Designing a minibinder against a cyanobacterial DUF4279 protein

A tryptophan sits in a loop at one end of our site. Beyond it run strands that offer backbone hydrogen bonds, and then a helix bearing a methionine and a valine. This is our target, a DUF4279 domain-containing protein from Cyanophyceae. Every structure and every outcome we discuss is computed, and no affinity has been measured.

The target sequence: MDEIKPNFLAPESDNNVISVGGSVETVKVSLRFLGDNLNPEEISALLKCQPSKAYRKGDIIGSKSSHHIAQTGAWILKGDKEDTGVLETKITRLLECITVPLTVWEELRSFSGNVFCGIFLNDWNRGLSLSPELMQKLVERHLSIDFDIYCKFSEEDEK

The starting binder, 80 residues long: MRITRFRFSVAFDPSGSPERRESIELRIFLETEDGEVRLSETLEVRPGESITREVTSDGEILAVIFFLEGDRARIFFIPE

Co-folded model of the target and the binder:
């Protein structure tokens, strides 16, 4: 029975294939600001950037076949779908697309800002590593990071 | 800037998982400036539970490694 060990780093491979030691995974990142009193136009003006999606608390959102009432306000900028980089590279590029000075990010402290990471893994080796460079970028922008990690279930061992 | 502290929360969301999982396990390892990688936290998280911790290191944190065993998890991380 092989022991499961963390895989701390895998280099980005050519042709978007993740290196041996992990299975192919999908990573999607977005920058989000959330809040009950959030005014999306104010955030767009401060960041000089239009969101991919935005709504206020109470807005009717969803598809034609599934509507719901927004439980909070949101301003969401999705990472580039064509970005094939690893998690940290995707986050870095997403943040660097917004070129306003850090003092603007300070003005946004009153909103709940985070980087959302949707991670789909299909291997038992489930290490995530955060570098000091990435953590510094988050701290200086007053951002948290929110991971939503989908994992395969372990094969049930006999008890 | 030297980062020596972070806060995190972890939650287990059993939606879409088989009902055989009673919990998930989160382990957090830190690499610190002396180059060692040490186990910092071991948490068992039950369905519907959310656990919050603050972690402080004696030296600069060079890496935070989250190792997850089980199923879907939400991890909120705030470096300081």
């Amino acid at each position: 029975m092989d022991e499961i060990k963390p895989n701390f780093l895998a280099p980005e491979s050519d042709n978007n294939v993740i290196s041996v030691g992990g299975s192919v995974e999908t990573v999607k990142v977005s920058l989000r600001f959330l809040g009950d009193n959030l005014n999306p136009e104010e955030i767009s003006a401060l960041l000089k950037c239009q969101p991919s999606k935005a709504y206020r608390k109470g807005d009717i959102i969803g598809s034609k076949s599934s509507h719901h009432i927004a439980q909070t306000g949101a301003w969401i900028l999705k990472g580039d779908k064509e970005d094939t980089g690893v998690l940290e590279t995707k986050i870095t590029r997403l943040l660097e697309c917004i070129t306003v000075p850090l003092t603007v990010w300070e003005e946004l402290r009153s909103f709940s800002g985070n980087v959302f990471c949707g991670i789909f893994l299909n291997d038992w080796n489930r290490g995530l590593s955060l570098s000091p460079e990435l953590m510094q970028k988050l701290v200086e922008r007053h951002l948290s990071i929110d991971f939503d990690i989908y994992c395969k279930f372990s094969e049930e061992d006999e008890k | 800037m030297r980062i020596t502290r972070f806060r995190f929360s972890v939650a287990f969301d059993p939606s879409g998982s088989p009902e055989r999982r009673e919990s998930i396990e989160l382990r957090i390892f830190l690499e610190t400036e002396d180059g060692e990688v040490r186990l910092s936290e071991t948490l068992e998280v039950r369905p519907g539970e959310s656990i919050t911790r603050e972690v402080t290191s004696d030296g600069e944190i060079l890496a935070v490694i989250f190792f997850l065993e089980g199923d879907r998890a939400r991890i909120f991380f705030i470096p300081e």

The binder's fifth and sixth strands pair with the target's backbone. Each round makes substitutions in the best design so far, the template, and is compared with it. Substituted residues always belong to the binder, and the partners they touch belong to the target.

Round 1. We begin with I to V at position 61 and E to R at position 80. I61 grazes P132 and M135, and E80 grazes V139. For this pair, the model expects binding to fall sharply. The new residues make the same faint contacts, so the interface offers no explanation.

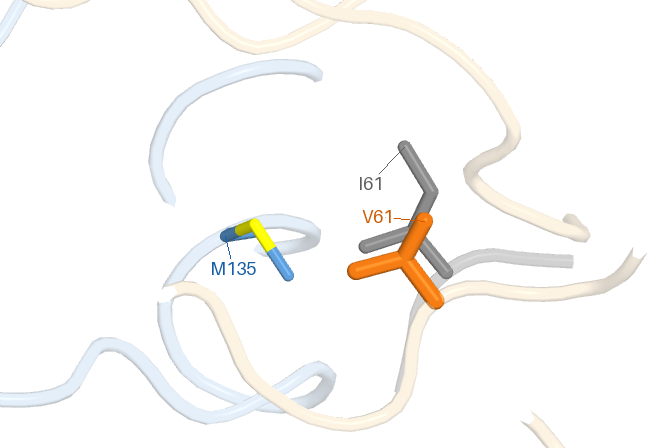
I to V at position 61 near M135, with the old side chain gray, the new one orange and target residues blue. Each close-up shows one of several predicted models, with close polar atoms joined by dashes; a bond that most other predictions lack is treated as absent in the text.

Round 2. Next come A to G at position 73 and P to A at position 79. A73 shares a backbone hydrogen bond with I149, while P79 rests on M135, L138 and V139. Applied together, these are predicted to be highly detrimental. No reliable pose emerges. Glycine may loosen the strand and alanine may cover the helix less well, but we cannot separate them.

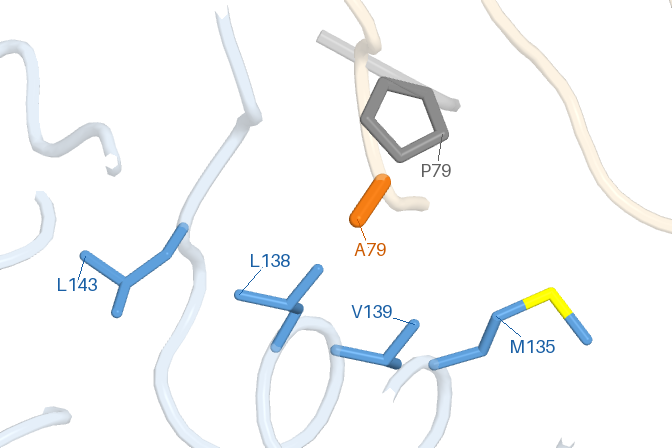
P to A at position 79, with target M135, L138, V139 and L143.

Round 3. We try A to L at position 73, opposite I149, with F to W at position 77. F77 lies against L130 and M135 and both touches and pairs with I145. Introducing them is expected to lower binding greatly. The model cannot place the binder confidently; either larger side chain might crowd the interface.

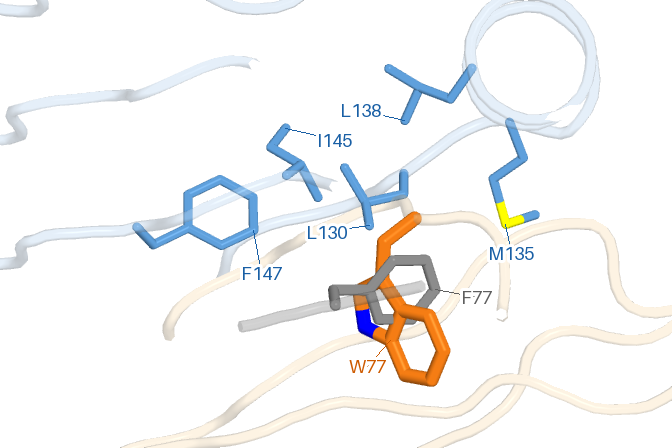
F to W at position 77, overlaid on the template's pose near target L130, M135, I145 and F147.

Round 4. Now take D to R at position 71, where the aspartate leans on F153. If tested, this should come out far behind the template. The pose becomes uncertain, perhaps because a long, positive side chain fits poorly here.

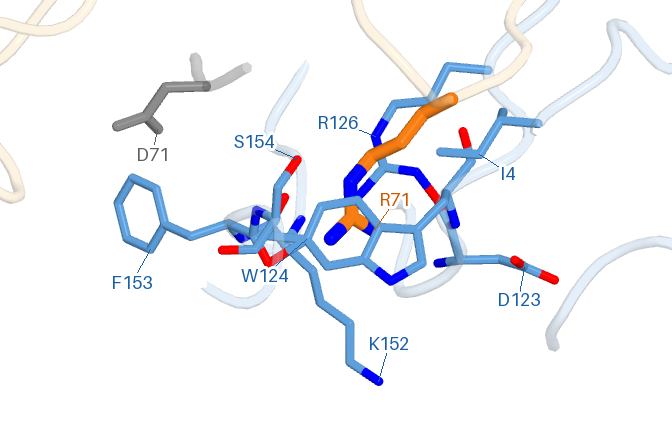
D to R at position 71, overlaid on the template's pose near target W124, R126, K152 and F153.

Round 5. We combine S to T at position 50 with A to T at position 63. S50 has no consistent partner, and A63 brushes L130. Here the model expects binding to rise. T50 stays clear of the target, while T63 lightly touches S129, L130, P132 and M135; the binder's I65 leaves F8. Threonine favors strands, which may help, though neither substitution is isolated. Both enter the template.

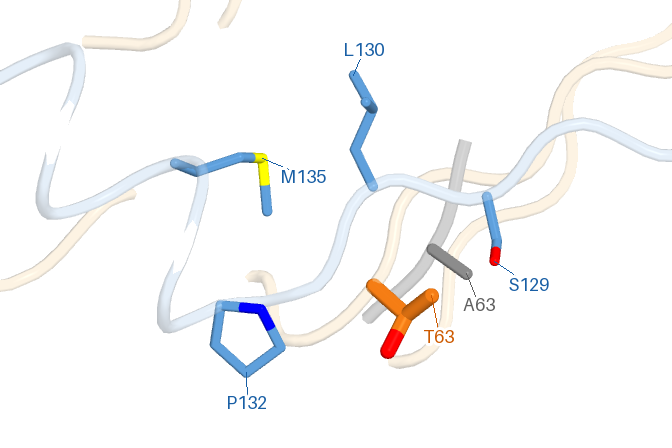
A to T at position 63, with target S129, L130, P132 and M135.

Round 6. Consider F to K at position 76, whose ring covers S144 and D146. This substitution is predicted to be roughly neutral for binding. The pose shifts, and K76 forms a salt bridge with D146 as the binder's R74 loses its own. One charge pair probably just replaces another, and we keep F76.

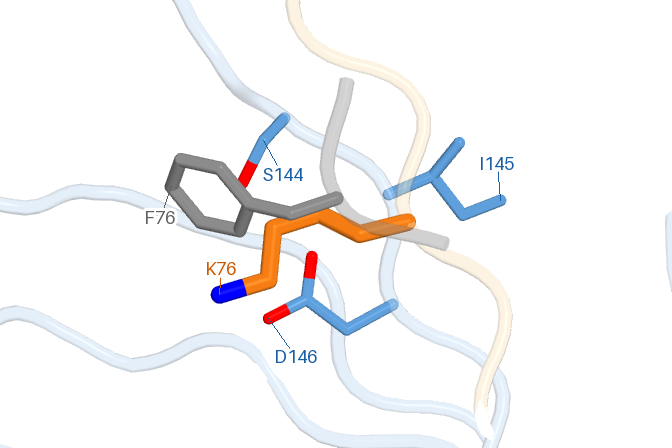
F to K at position 76, with target S144, I145 and D146.

Round 7. Next is V to F at position 64. The valine pairs with the backbone of L130 and touches M135. Introducing phenylalanine is expected to weaken binding substantially. The strand slides by two residues, so that F64 pairs with L128 and the binder's L62 with L130. The ring may be too bulky for this stretch.

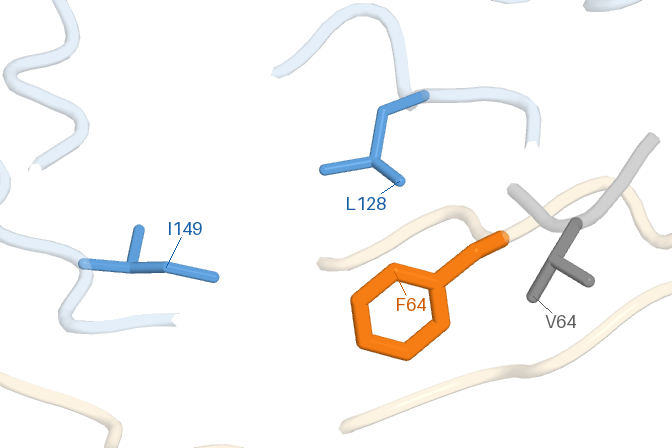
V to F at position 64 near target L128 and I149, with the old binder overlaid on the new pose.

Round 8. We make E to R at position 69 and D to R at position 71. In this template, E69 skims N125 and D71 skims W124. If tested, the pair should finish behind the template. The binder docks differently, with R69 on F153 and R71 on W124. These contacts apparently do not repay the rearrangement.

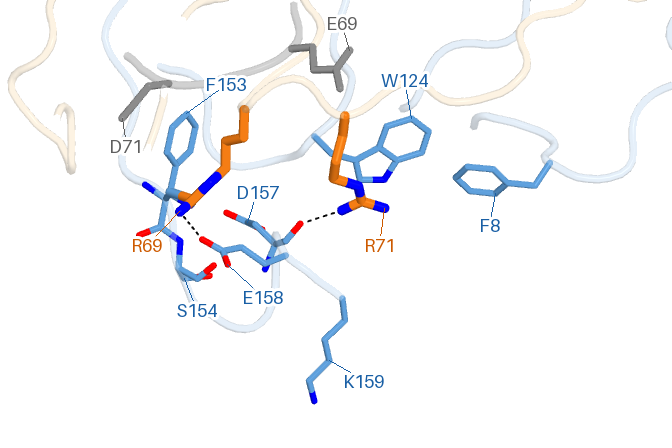
The arginine substitutions at positions 69 and 71 near target W124 and F153, with the old binder overlaid on the new pose.

Round 9. Now comes F to L at position 77, where the ring meets L130, M135 and I145. For leucine, the model expects binding to drop steeply. L77 keeps L130 and I145, including the backbone bond, but no longer reaches M135. The smaller side chain probably underfills this hydrophobic patch.

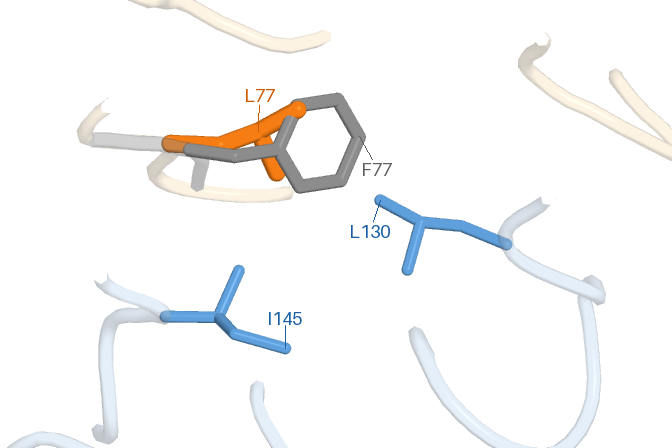
F to L at position 77 near target L130 and I145, with the old binder overlaid on the new pose.

Round 10. We pair R to A at position 20 with R to E at position 74. R20 has no lasting contact; R74 touches D148 and forms a salt bridge with D146, though it lies near the target's R32. Together these are predicted to be very harmful to binding. The pose shifts, A20 remains uninvolved, and E74 hydrogen-bonds to S144 but sits close to D146. Repulsion between the acids is plausible, although position 20 may also matter.

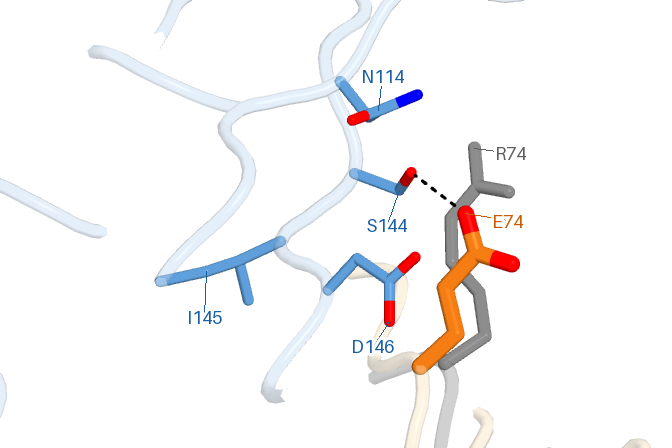
R to E at position 74 near target S144 and D146, with the old binder overlaid on the new pose.

Round 11. Take L to F at position 62, which only grazes L130, S131, P132 and M135. Introducing the ring is expected to cut binding severely. No dependable pose results, so crowding is only a guess.

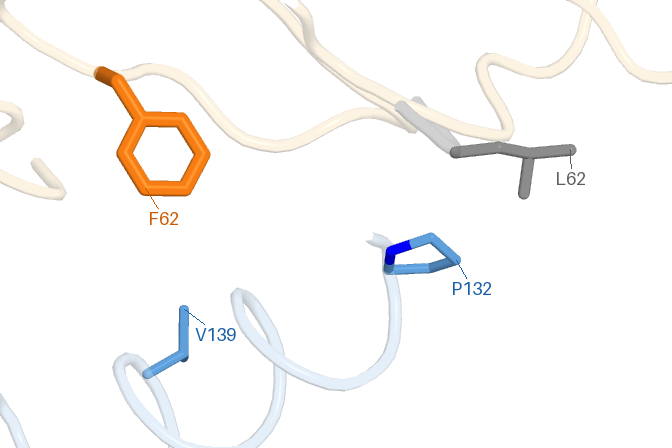
L to F at position 62, overlaid on the template's pose near target P132 and V139.

Round 12. We turn to A to V at position 73, where alanine makes just its backbone bond with I149. If tested, valine should come out ahead of the template. It keeps that bond and adds side-chain packing against I149, likely a good match for a compact, strand-favoring residue. The pose also shifts: the binder's M1 and I3 leave the helix, while its R2, T4 and F6 meet Q136, V139 and M135, respectively. V73 joins the template.

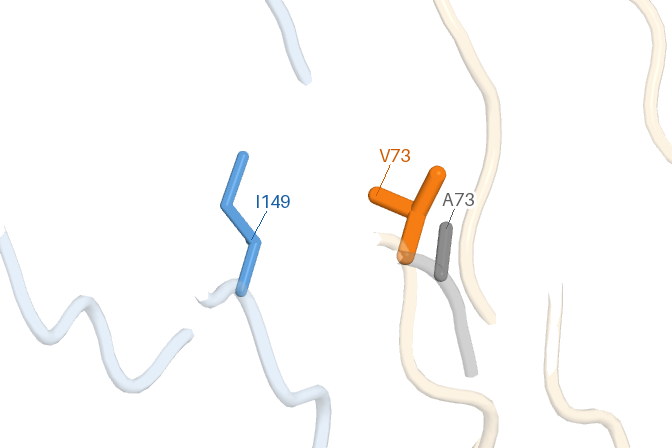
A to V at position 73 near target I149, with the old binder overlaid on the new pose.

Round 13. Next are G to R at position 59 and T to A at position 63. G59 brushes P132, and T63 now hydrogen-bonds to S129. For these two, the model expects a large fall in binding. It finds no convincing pose. Losing the hydroxyl could be responsible, but so could replacing a flexible loop glycine.

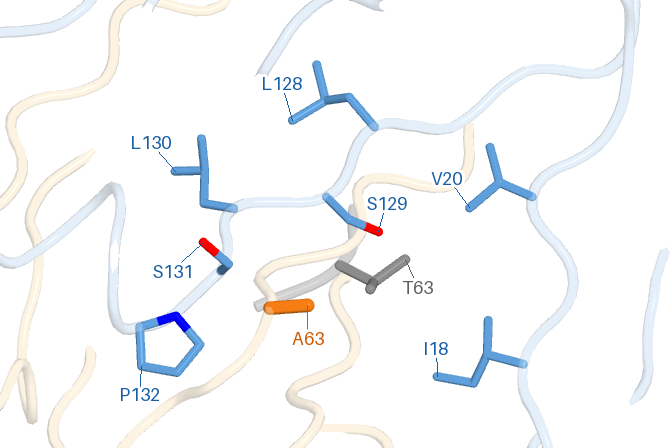
T to A at position 63, overlaid on the template's pose near target L128, S129 and L130.

Round 14. We revisit D to R at position 71, now that D71 shares a backbone bond with C151. On this template, it is predicted to be strongly detrimental. Again the placement is unreliable. Arginine has the same backbone groups, so the trouble presumably comes from its size or charge.

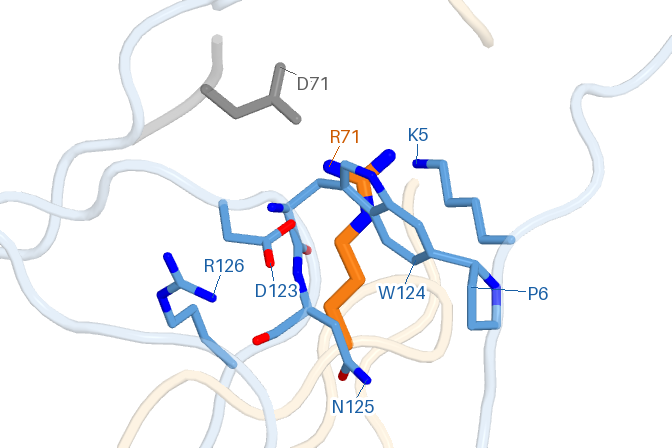
D to R at position 71, overlaid on the template's pose near target K5, D123, W124 and R126.

Round 15. We combine F to L at position 6 with I to V at position 61. F6 rests on M135 and V139, while I61 skims the stretch from S129 to P132. Introducing both is expected to reduce binding markedly. The model settles on no trustworthy pose. Less coverage of the helix may contribute, but V61 also appears in round 1, and neither is tested alone.

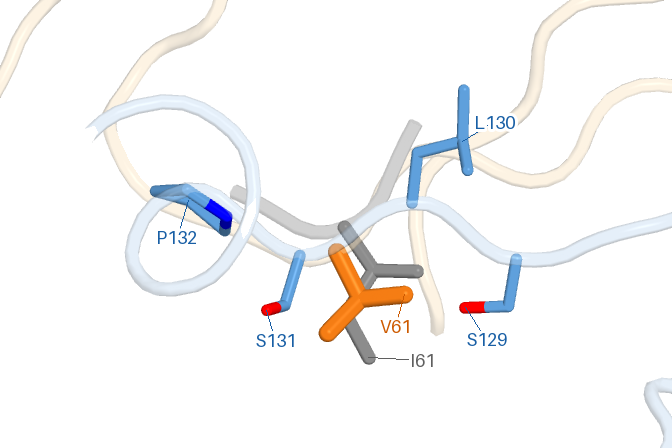
I to V at position 61, with target S129, L130, S131 and P132.

Round 16. Now we try E to R at position 69 alone. E69 lies against W124, close to the like-charged E3. If tested, this should land far behind the template. R69 still touches W124, but the binder's P18, L68 and V73 lose their packing on F153, C151 and I149, respectively. Those losses may outweigh any relief of repulsion.

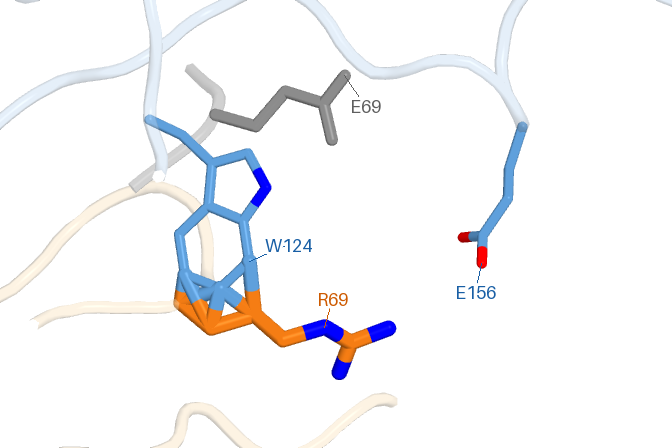
E to R at position 69 near target W124 and E156, with the old binder overlaid on the new pose.

Round 17. We take E to R at position 69, beside W124 and E3, together with F to K at position 76, which covers S144, I145 and D146. For this combination, the model expects binding to hold about steady. R69 only brushes C151, K76 touches D146, and the binder's R74 loses its salt bridge. Lysine seems to offset the cost of R69, though the contacts do not show how. The template stays.

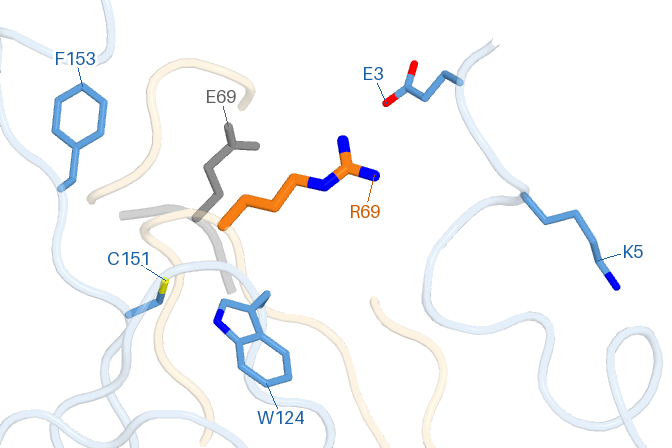
E to R at position 69, with target E3, W124, C151 and F153.

Round 18. Here we have R to Y at position 2 and T to V at position 63. R2 touches and hydrogen-bonds to Q136, and T63 hydrogen-bonds to S129. This pair is predicted to damage binding badly. Both bonds vanish, the new side chains make only glancing contacts, and the binder's I65 leaves F8. Valine has threonine's shape without its hydroxyl, suggesting that polarity matters, but Y2 may share the blame.

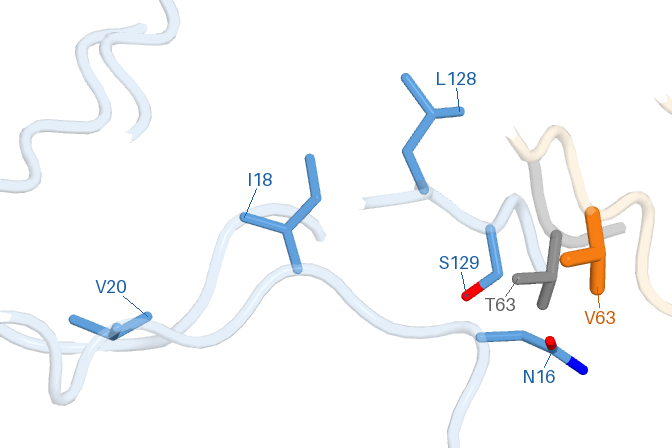
T to V at position 63, with target V20, L128 and S129.

The best design overall comes from round 12 and carries T50, T63 and V73. Its modelled interface is confident, and it is predicted to bind far better than the start.

The final sequence: MRITRFRFSVAFDPSGSPERRESIELRIFLETEDGEVRLSETLEVRPGETITREVTSDGEILTVIFFLEGDRVRIFFIPE

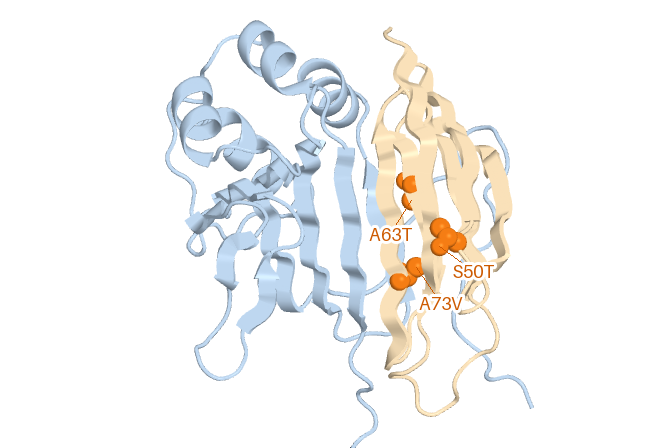
The final complex, with the target pale blue, the binder pale orange and side chains that differ from the start as orange spheres.

So what does this target want? The predictions favor two paired strands. Binder positions 62, 64, 66 and 68 bond to the backbone of L130, L128, R126 and W124, while positions 70 and 71 meet C151, and 73, 75 and 77 meet I149, F147 and I145.

Among side chains, the clearest preferences are for valine over alanine at 73 and phenylalanine over leucine at 77. Paired substitutions suggest, less firmly, keeping threonine at 63 for S129, arginine at 74 for D146, arginine at 2 for Q136, and phenylalanine at 6 and proline at 79 against the helix. Position 76 tolerates lysine. The predictions argue against phenylalanine at 62 or 64, arginine at 71, and arginine at 69 unless lysine at 76 accompanies it.